Biochemist: The target is a lipoyl-binding domain-containing protein from Planctomycetia, with this sequence: MFYELNGQPRDVNVLDRALEPREVTRTKADPSDPLQVAAPMPGLVVNVAVQAGDRVGRGQKLLTMEAMKMETTLYAELEGRIAELFVKPGTQVQTGELVLRMERIAEEASAPAK

The starting minibinder is: SYSPNAVRWFRYLARELARRLSGKERERALRKLVRVFVENAEIFAELPSNPAKPAEYLIEAIIRQ

All structures and binding effects here are computed, not measured.

The first design is F44W/P54R. Binder F44 on helix 2 rests against target M68, and P54 on helix 3 grazes target P40. Does the pair tend to improve or spoil binding?

Structural biologist: It is predicted to spoil it badly, with no reliable docking. Both side chains grow and may crowd the interface, but their effects can't be separated.

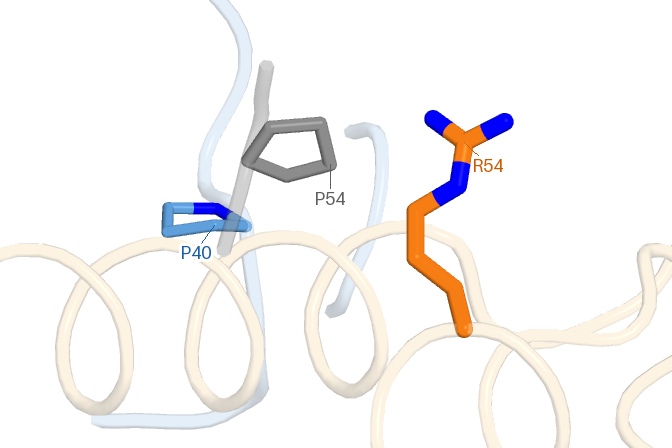
P54R near target P40, laid onto the parent's pose, with the old side chain gray, the new one orange and target residues blue. Dashes in these pictures mark polar contacts in a single prediction; the text follows the consensus of the predictions, so the two can differ.

Biochemist: Binder A61, on helix 3, touches target M70. Any binding penalty from A61E?

Structural biologist: Yes, a predicted penalty, and the binder's placement becomes uncertain. Glutamate probably brings too much length and charge up against a greasy methionine.

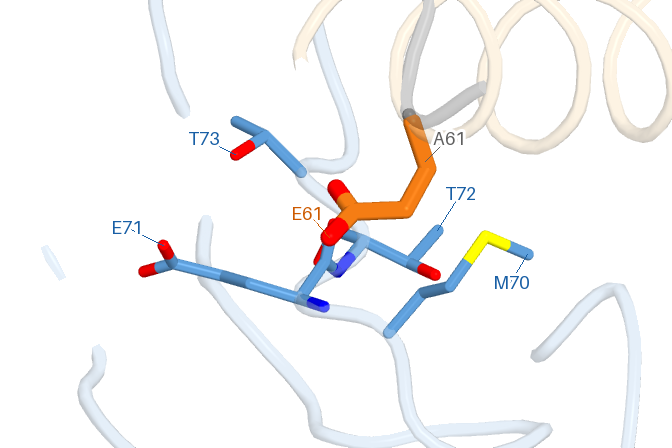
A61E laid onto the parent's pose, with target M70, E71, T72 and T73.

Biochemist: Binder Y57, also on helix 3, lies against target P40, T72 and L74. Does Y57G leave binding intact?

Structural biologist: Yes, and it greatly improves predicted binding, so this becomes the parent sequence. G57 only brushes target T72, T73 and Y75. Glycine usually costs helix stability, but removing the ring may let the helix settle better against the target's strand.

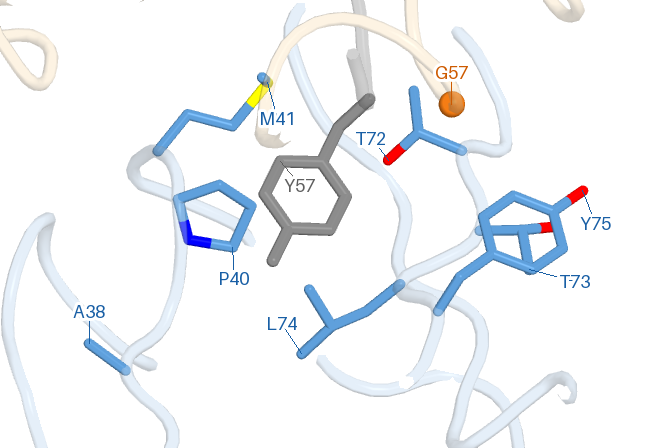
Y57G with target P40, T72, T73, L74 and Y75.

Biochemist: Back to binder F44, on target M68. Is F44V enhancing, neutral or detrimental for affinity?

Structural biologist: Strongly detrimental in the prediction. Valine scarcely reaches M68, and binder P48 picking up target P40 doesn't compensate. Aromatic rings pair well with methionine, and a short, branched side chain probably can't supply the same broad surface.

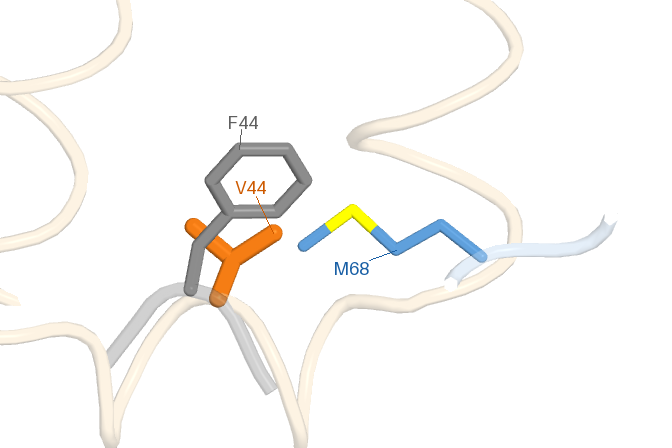
F44V with target M68.

Biochemist: Binder G57 lightly touches target T72, T73 and Y75. Verdict on G57H?

Structural biologist: Detrimental to modelled binding. Histidine restores the contacts tyrosine had with target P40, T72 and L74, yet loses to glycine. A ring here may act as a wedge, touching the target while holding the rest of the helix off it.

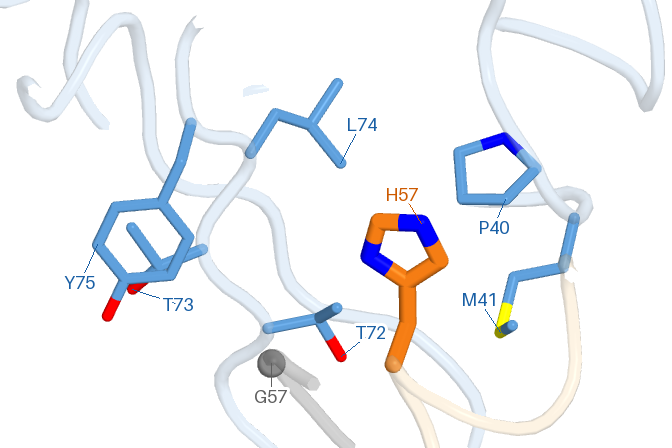
G57H with target P40, T72, L74 and Y75.

Biochemist: Next door, binder L58 sits against target M41 and M68. Does L58Y help or hurt?

Structural biologist: It is expected to hurt a great deal, and no convincing complex emerges. Leucine seems to fit between the methionines, where tyrosine's longer ring and polar hydroxyl may find no room.

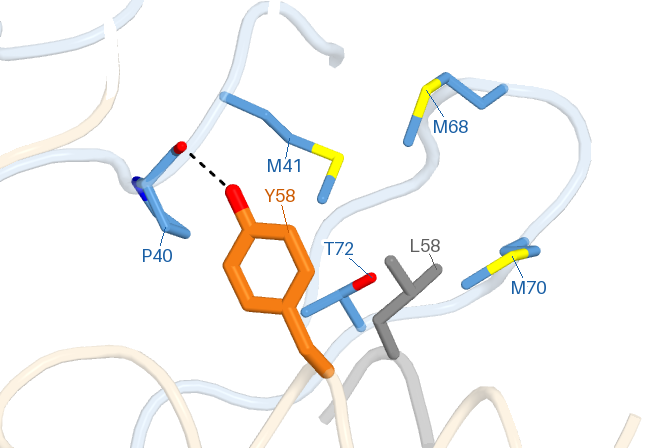
L58Y with target P40, M41, M68, M70 and T72.

Biochemist: Binder V36 on helix 2 contacts target M68 and M70, and A61 now meets both target M70 and T72. Is there a cost to V36F/A61E?

Structural biologist: Yes, a heavy predicted cost, with no dependable binding position. Both swaps add bulk beside M70, but this design alone can't apportion the damage.

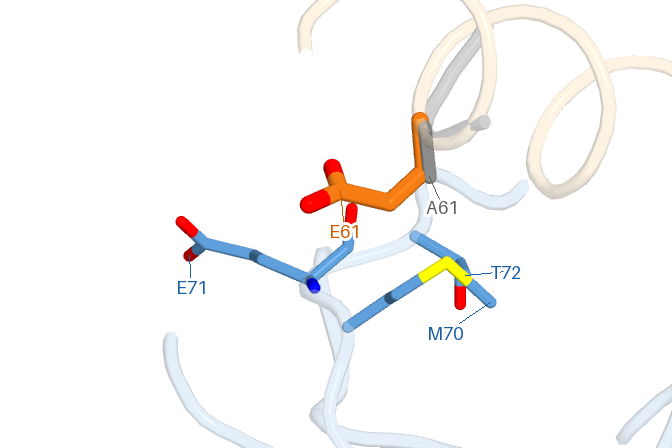
A61E from the double swap, laid onto the parent's pose, with target M70, E71 and T72.

Biochemist: Then take A61E alone, replacing that alanine against target M70 and T72 in the G57 parent sequence. Does binding stay intact?

Structural biologist: No, predicted binding is severely impaired, and the docking is again unresolved. The drop is larger than from the starting sequence, perhaps because the helix now sits more snugly and leaves less space for a charged side chain.

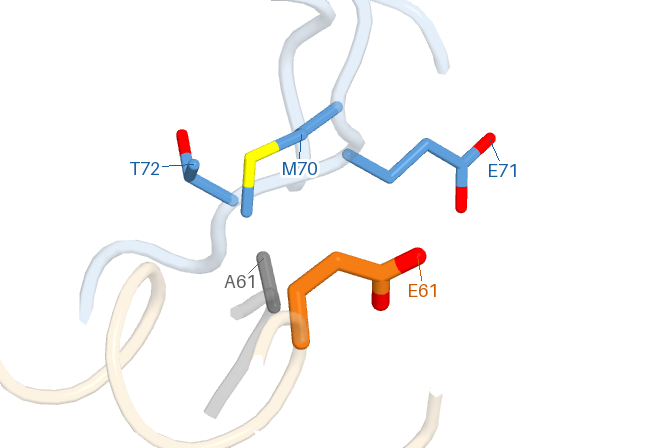
A61E with target M70, E71 and T72.

Biochemist: G57N puts a modest polar side chain where the binder's glycine skims target T72, T73 and Y75. How do you classify it?

Structural biologist: Detrimental to computed affinity, even though asparagine touches target P40 and hydrogen-bonds to the backbone of target T73. Tyrosine, histidine and asparagine all trail glycine, which suggests that space matters more here than added contacts.

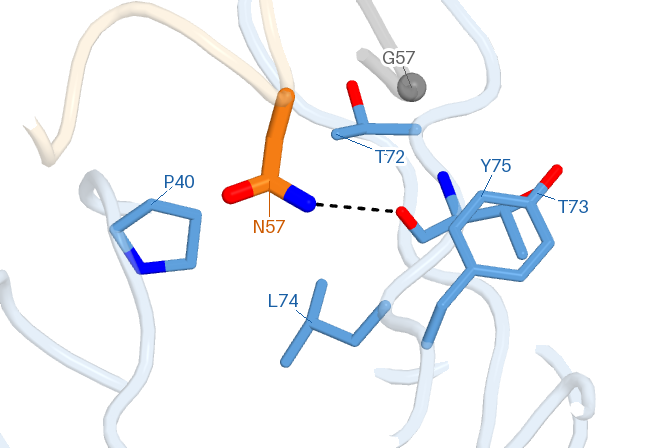
G57N with target P40, T72, T73, L74 and Y75.

Biochemist: Binder P54 grazes target P40 and M41, while A61 rests on target M70 and T72. Verdict on P54W/A61I?

Structural biologist: Very detrimental in the prediction, which finds no settled arrangement. Both replacements are hydrophobic, so size is a likelier problem than polarity, though either swap could be responsible.

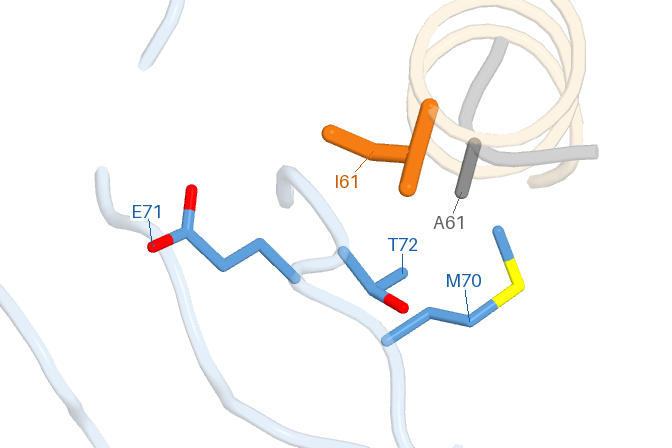
A61I from the double swap, with target M70, E71 and T72.

Biochemist: Binder N40 on helix 2 touches target M68. P48, in the following loop, touches target T95. Does N40W/P48F improve or spoil binding?

Structural biologist: It is expected to spoil it severely, leaving the complex ill-defined. Tryptophan may be too big, or losing proline may reshape the loop. The pair doesn't tell us which.

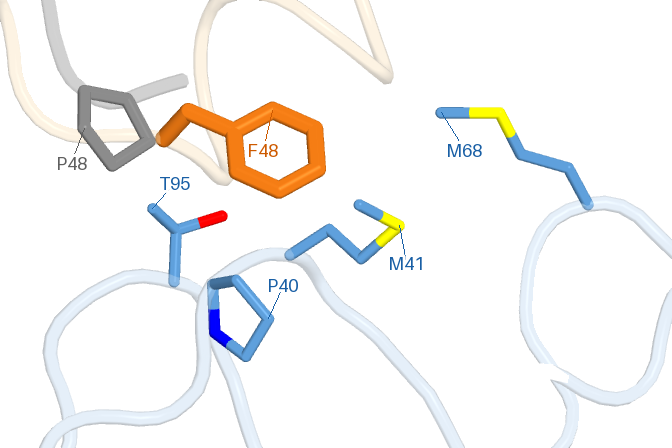
P48F laid onto the parent's pose, with target P40, M41, M68 and T95.

Biochemist: Binder K32, on helix 2, leans on target M70. Any penalty from K32R?

Structural biologist: None predicted, and no bonus either, so the parent sequence stays. Arginine keeps the charge but makes no lasting target contact, suggesting that the lysine's touch on M70 contributes little.

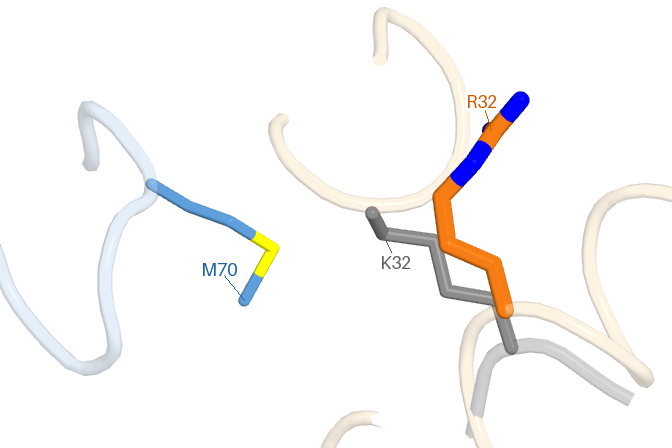
K32R with target M70.

Biochemist: Near the end of helix 3, binder R64 hydrogen-bonds to the backbone of target E71. Does R64K leave binding intact?

Structural biologist: Yes, essentially untouched in the prediction, and R64 is kept. Lysine loses that bond and finds no steady partner. A bond at the rim, where water competes for it, is probably worth little.

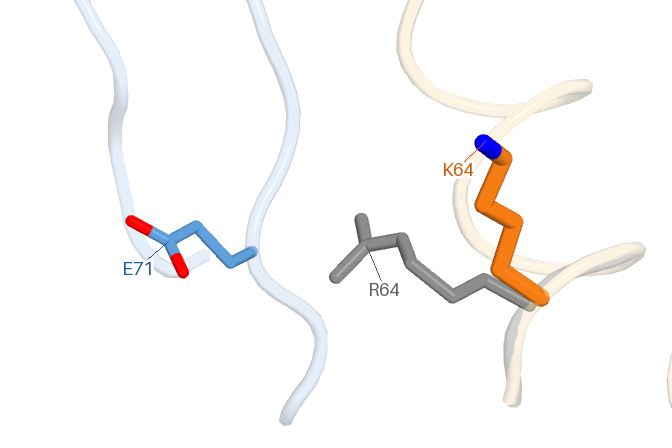
R64K with target E71.

Biochemist: F44A/A61I changes the binder's ring on target M68 and its alanine on target M70 and T72. Enhancing, neutral or detrimental?

Structural biologist: Sharply detrimental to predicted affinity, with no trustworthy docking. Losing the ring fits the F44V result, and isoleucine may overfill position 61. But A61I never appears alone, so its share is unknown.

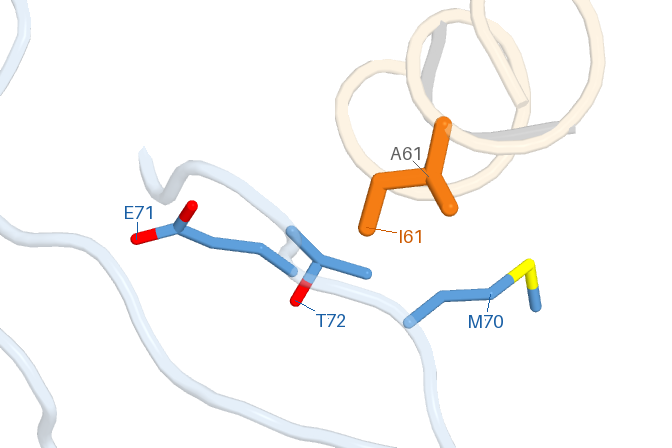
A61I from F44A/A61I, laid onto the parent's pose, with target M70, E71 and T72.

Biochemist: Binder V38 on helix 2 has no regular target contact, and P54 just reaches target P40 and M41. Verdict on V38E/P54G?

Structural biologist: Neutral as modelled, and neither swap is kept. E38 also stays off the target, while G54 brushes target P40 and E77. Unless the two effects cancel, proline isn't essential at 54.

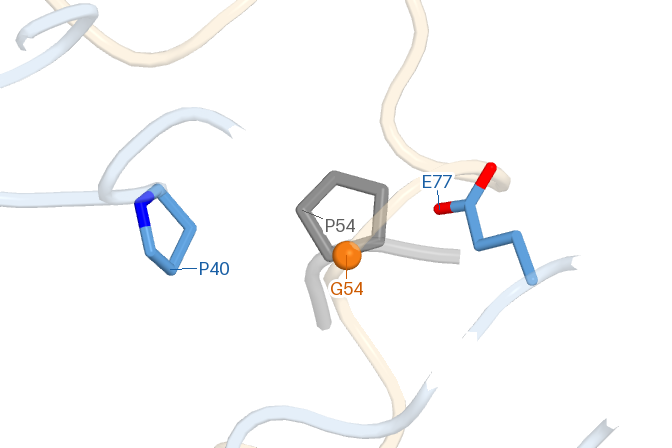
P54G with target P40 and E77.

Biochemist: At the end of helix 2, binder E46 makes glancing contact with target T95. Does E46S improve or spoil binding?

Structural biologist: It seems to do neither in the prediction, so glutamate stays. Serine touches T95 just as lightly. In this parent sequence, neither length nor charge appears important there.

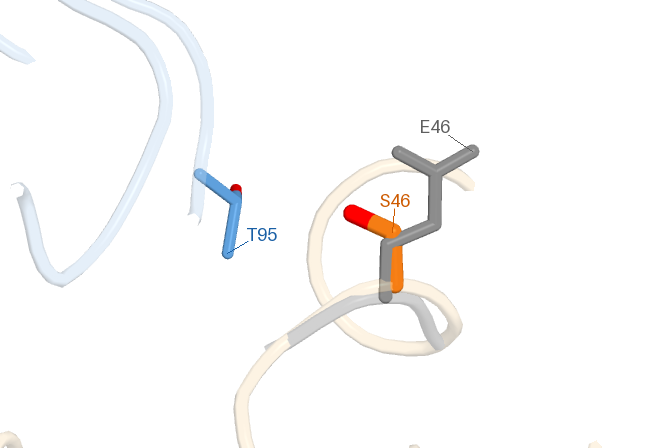
E46S with target T95.

Biochemist: Now V36F alone, where the binder's valine meets target M68 and M70. Any binding penalty?

Structural biologist: Yes, a large predicted one, and the binder no longer has a well-defined position. So each half of V36F/A61E is harmful by itself. A ring suits M68 from position 44, but here the gap probably fits only something compact.

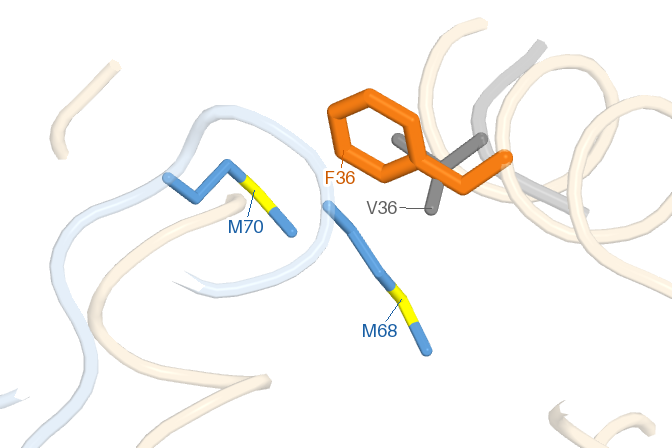
V36F with target M68 and M70.

Biochemist: Binder L47, in the loop after helix 2, rests on target M41. Does binding survive L47I?

Structural biologist: Yes, and it improves in the prediction, making this the parent sequence. Isoleucine still contacts M41. Binder E46 now presses against target T95 and hydrogen-bonds to it, and binder P48 meets target P40, while binder L58 loses target M68. Branching nearer the backbone may reseat the loop, though no single contact explains the gain.

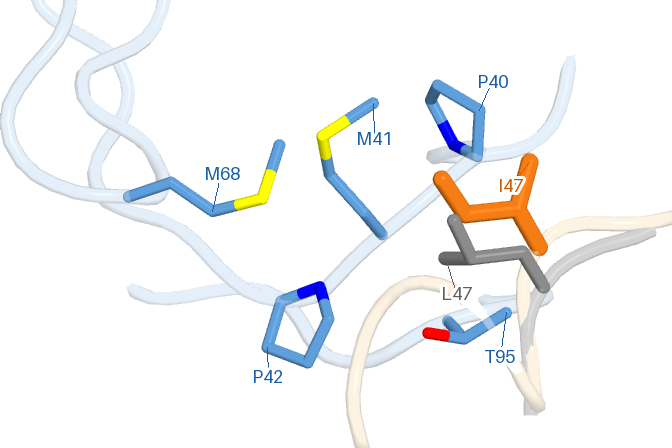
L47I with target P40, M41, P42, M68 and T95.

Biochemist: Binder N40 touches target M68, and K53, in the loop before helix 3, lies against target E77. How do you classify N40F/K53L?

Structural biologist: Enhancing for predicted affinity, and both swaps are carried forward. F40 covers target M68 and K69. L53 still lies against E77 and adds a hydrogen bond to it through its own backbone. Binder E39 gains a salt bridge with target K69, while binder Q65 loses its contact with target M70. The ring plausibly offers a better nonpolar partner for methionine and the lysine's stalk, but neither swap can be credited alone.

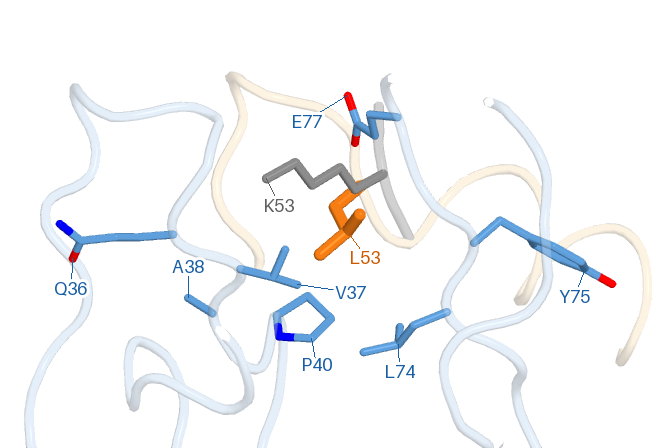
K53L with target A38, P40, L74, Y75 and E77.

Biochemist: Which design comes out best overall?

Structural biologist: That one, N40F/L47I/K53L/Y57G relative to the start. Its predicted binding is far better and its modelled interface is confident, though real binding is unknown. Its sequence is: SYSPNAVRWFRYLARELARRLSGKERERALRKLVRVFVEFAEIFAEIPSNPALPAEGLIEAIIRQ

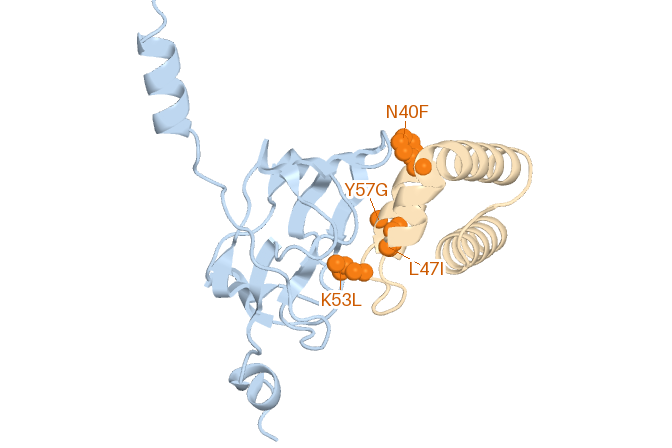
The whole final complex, with the target pale blue, the binder pale orange and side chains that differ from the start as orange spheres.

Biochemist: What does this target want from a binder?

Structural biologist: The predictions favor closely fitted nonpolar side chains around target M41, M68 and M70. In the binder, that means phenylalanine at 44, compact valine at 36, leucine at 58 and isoleucine at 47, with I43 and I62 completing the patch. Along the target's strand from M70 to Y75, they favor very little bulk, with glycine at binder 57 and alanine at 61. Phenylalanine at 40 and leucine at 53 are favored as a pair.

Polar contacts line the edges, with binder E39, E46, E60 and Q65 meeting target K69, T95, Y75 and E71 respectively, though their individual worth is unproven. The swaps at binder 32, 46 and 64 make little predicted difference.

The predictions argue against shrinking F44, putting rings at 36 or 58, placing glutamate at 61, or filling the space at 57, even with a side chain that adds contacts.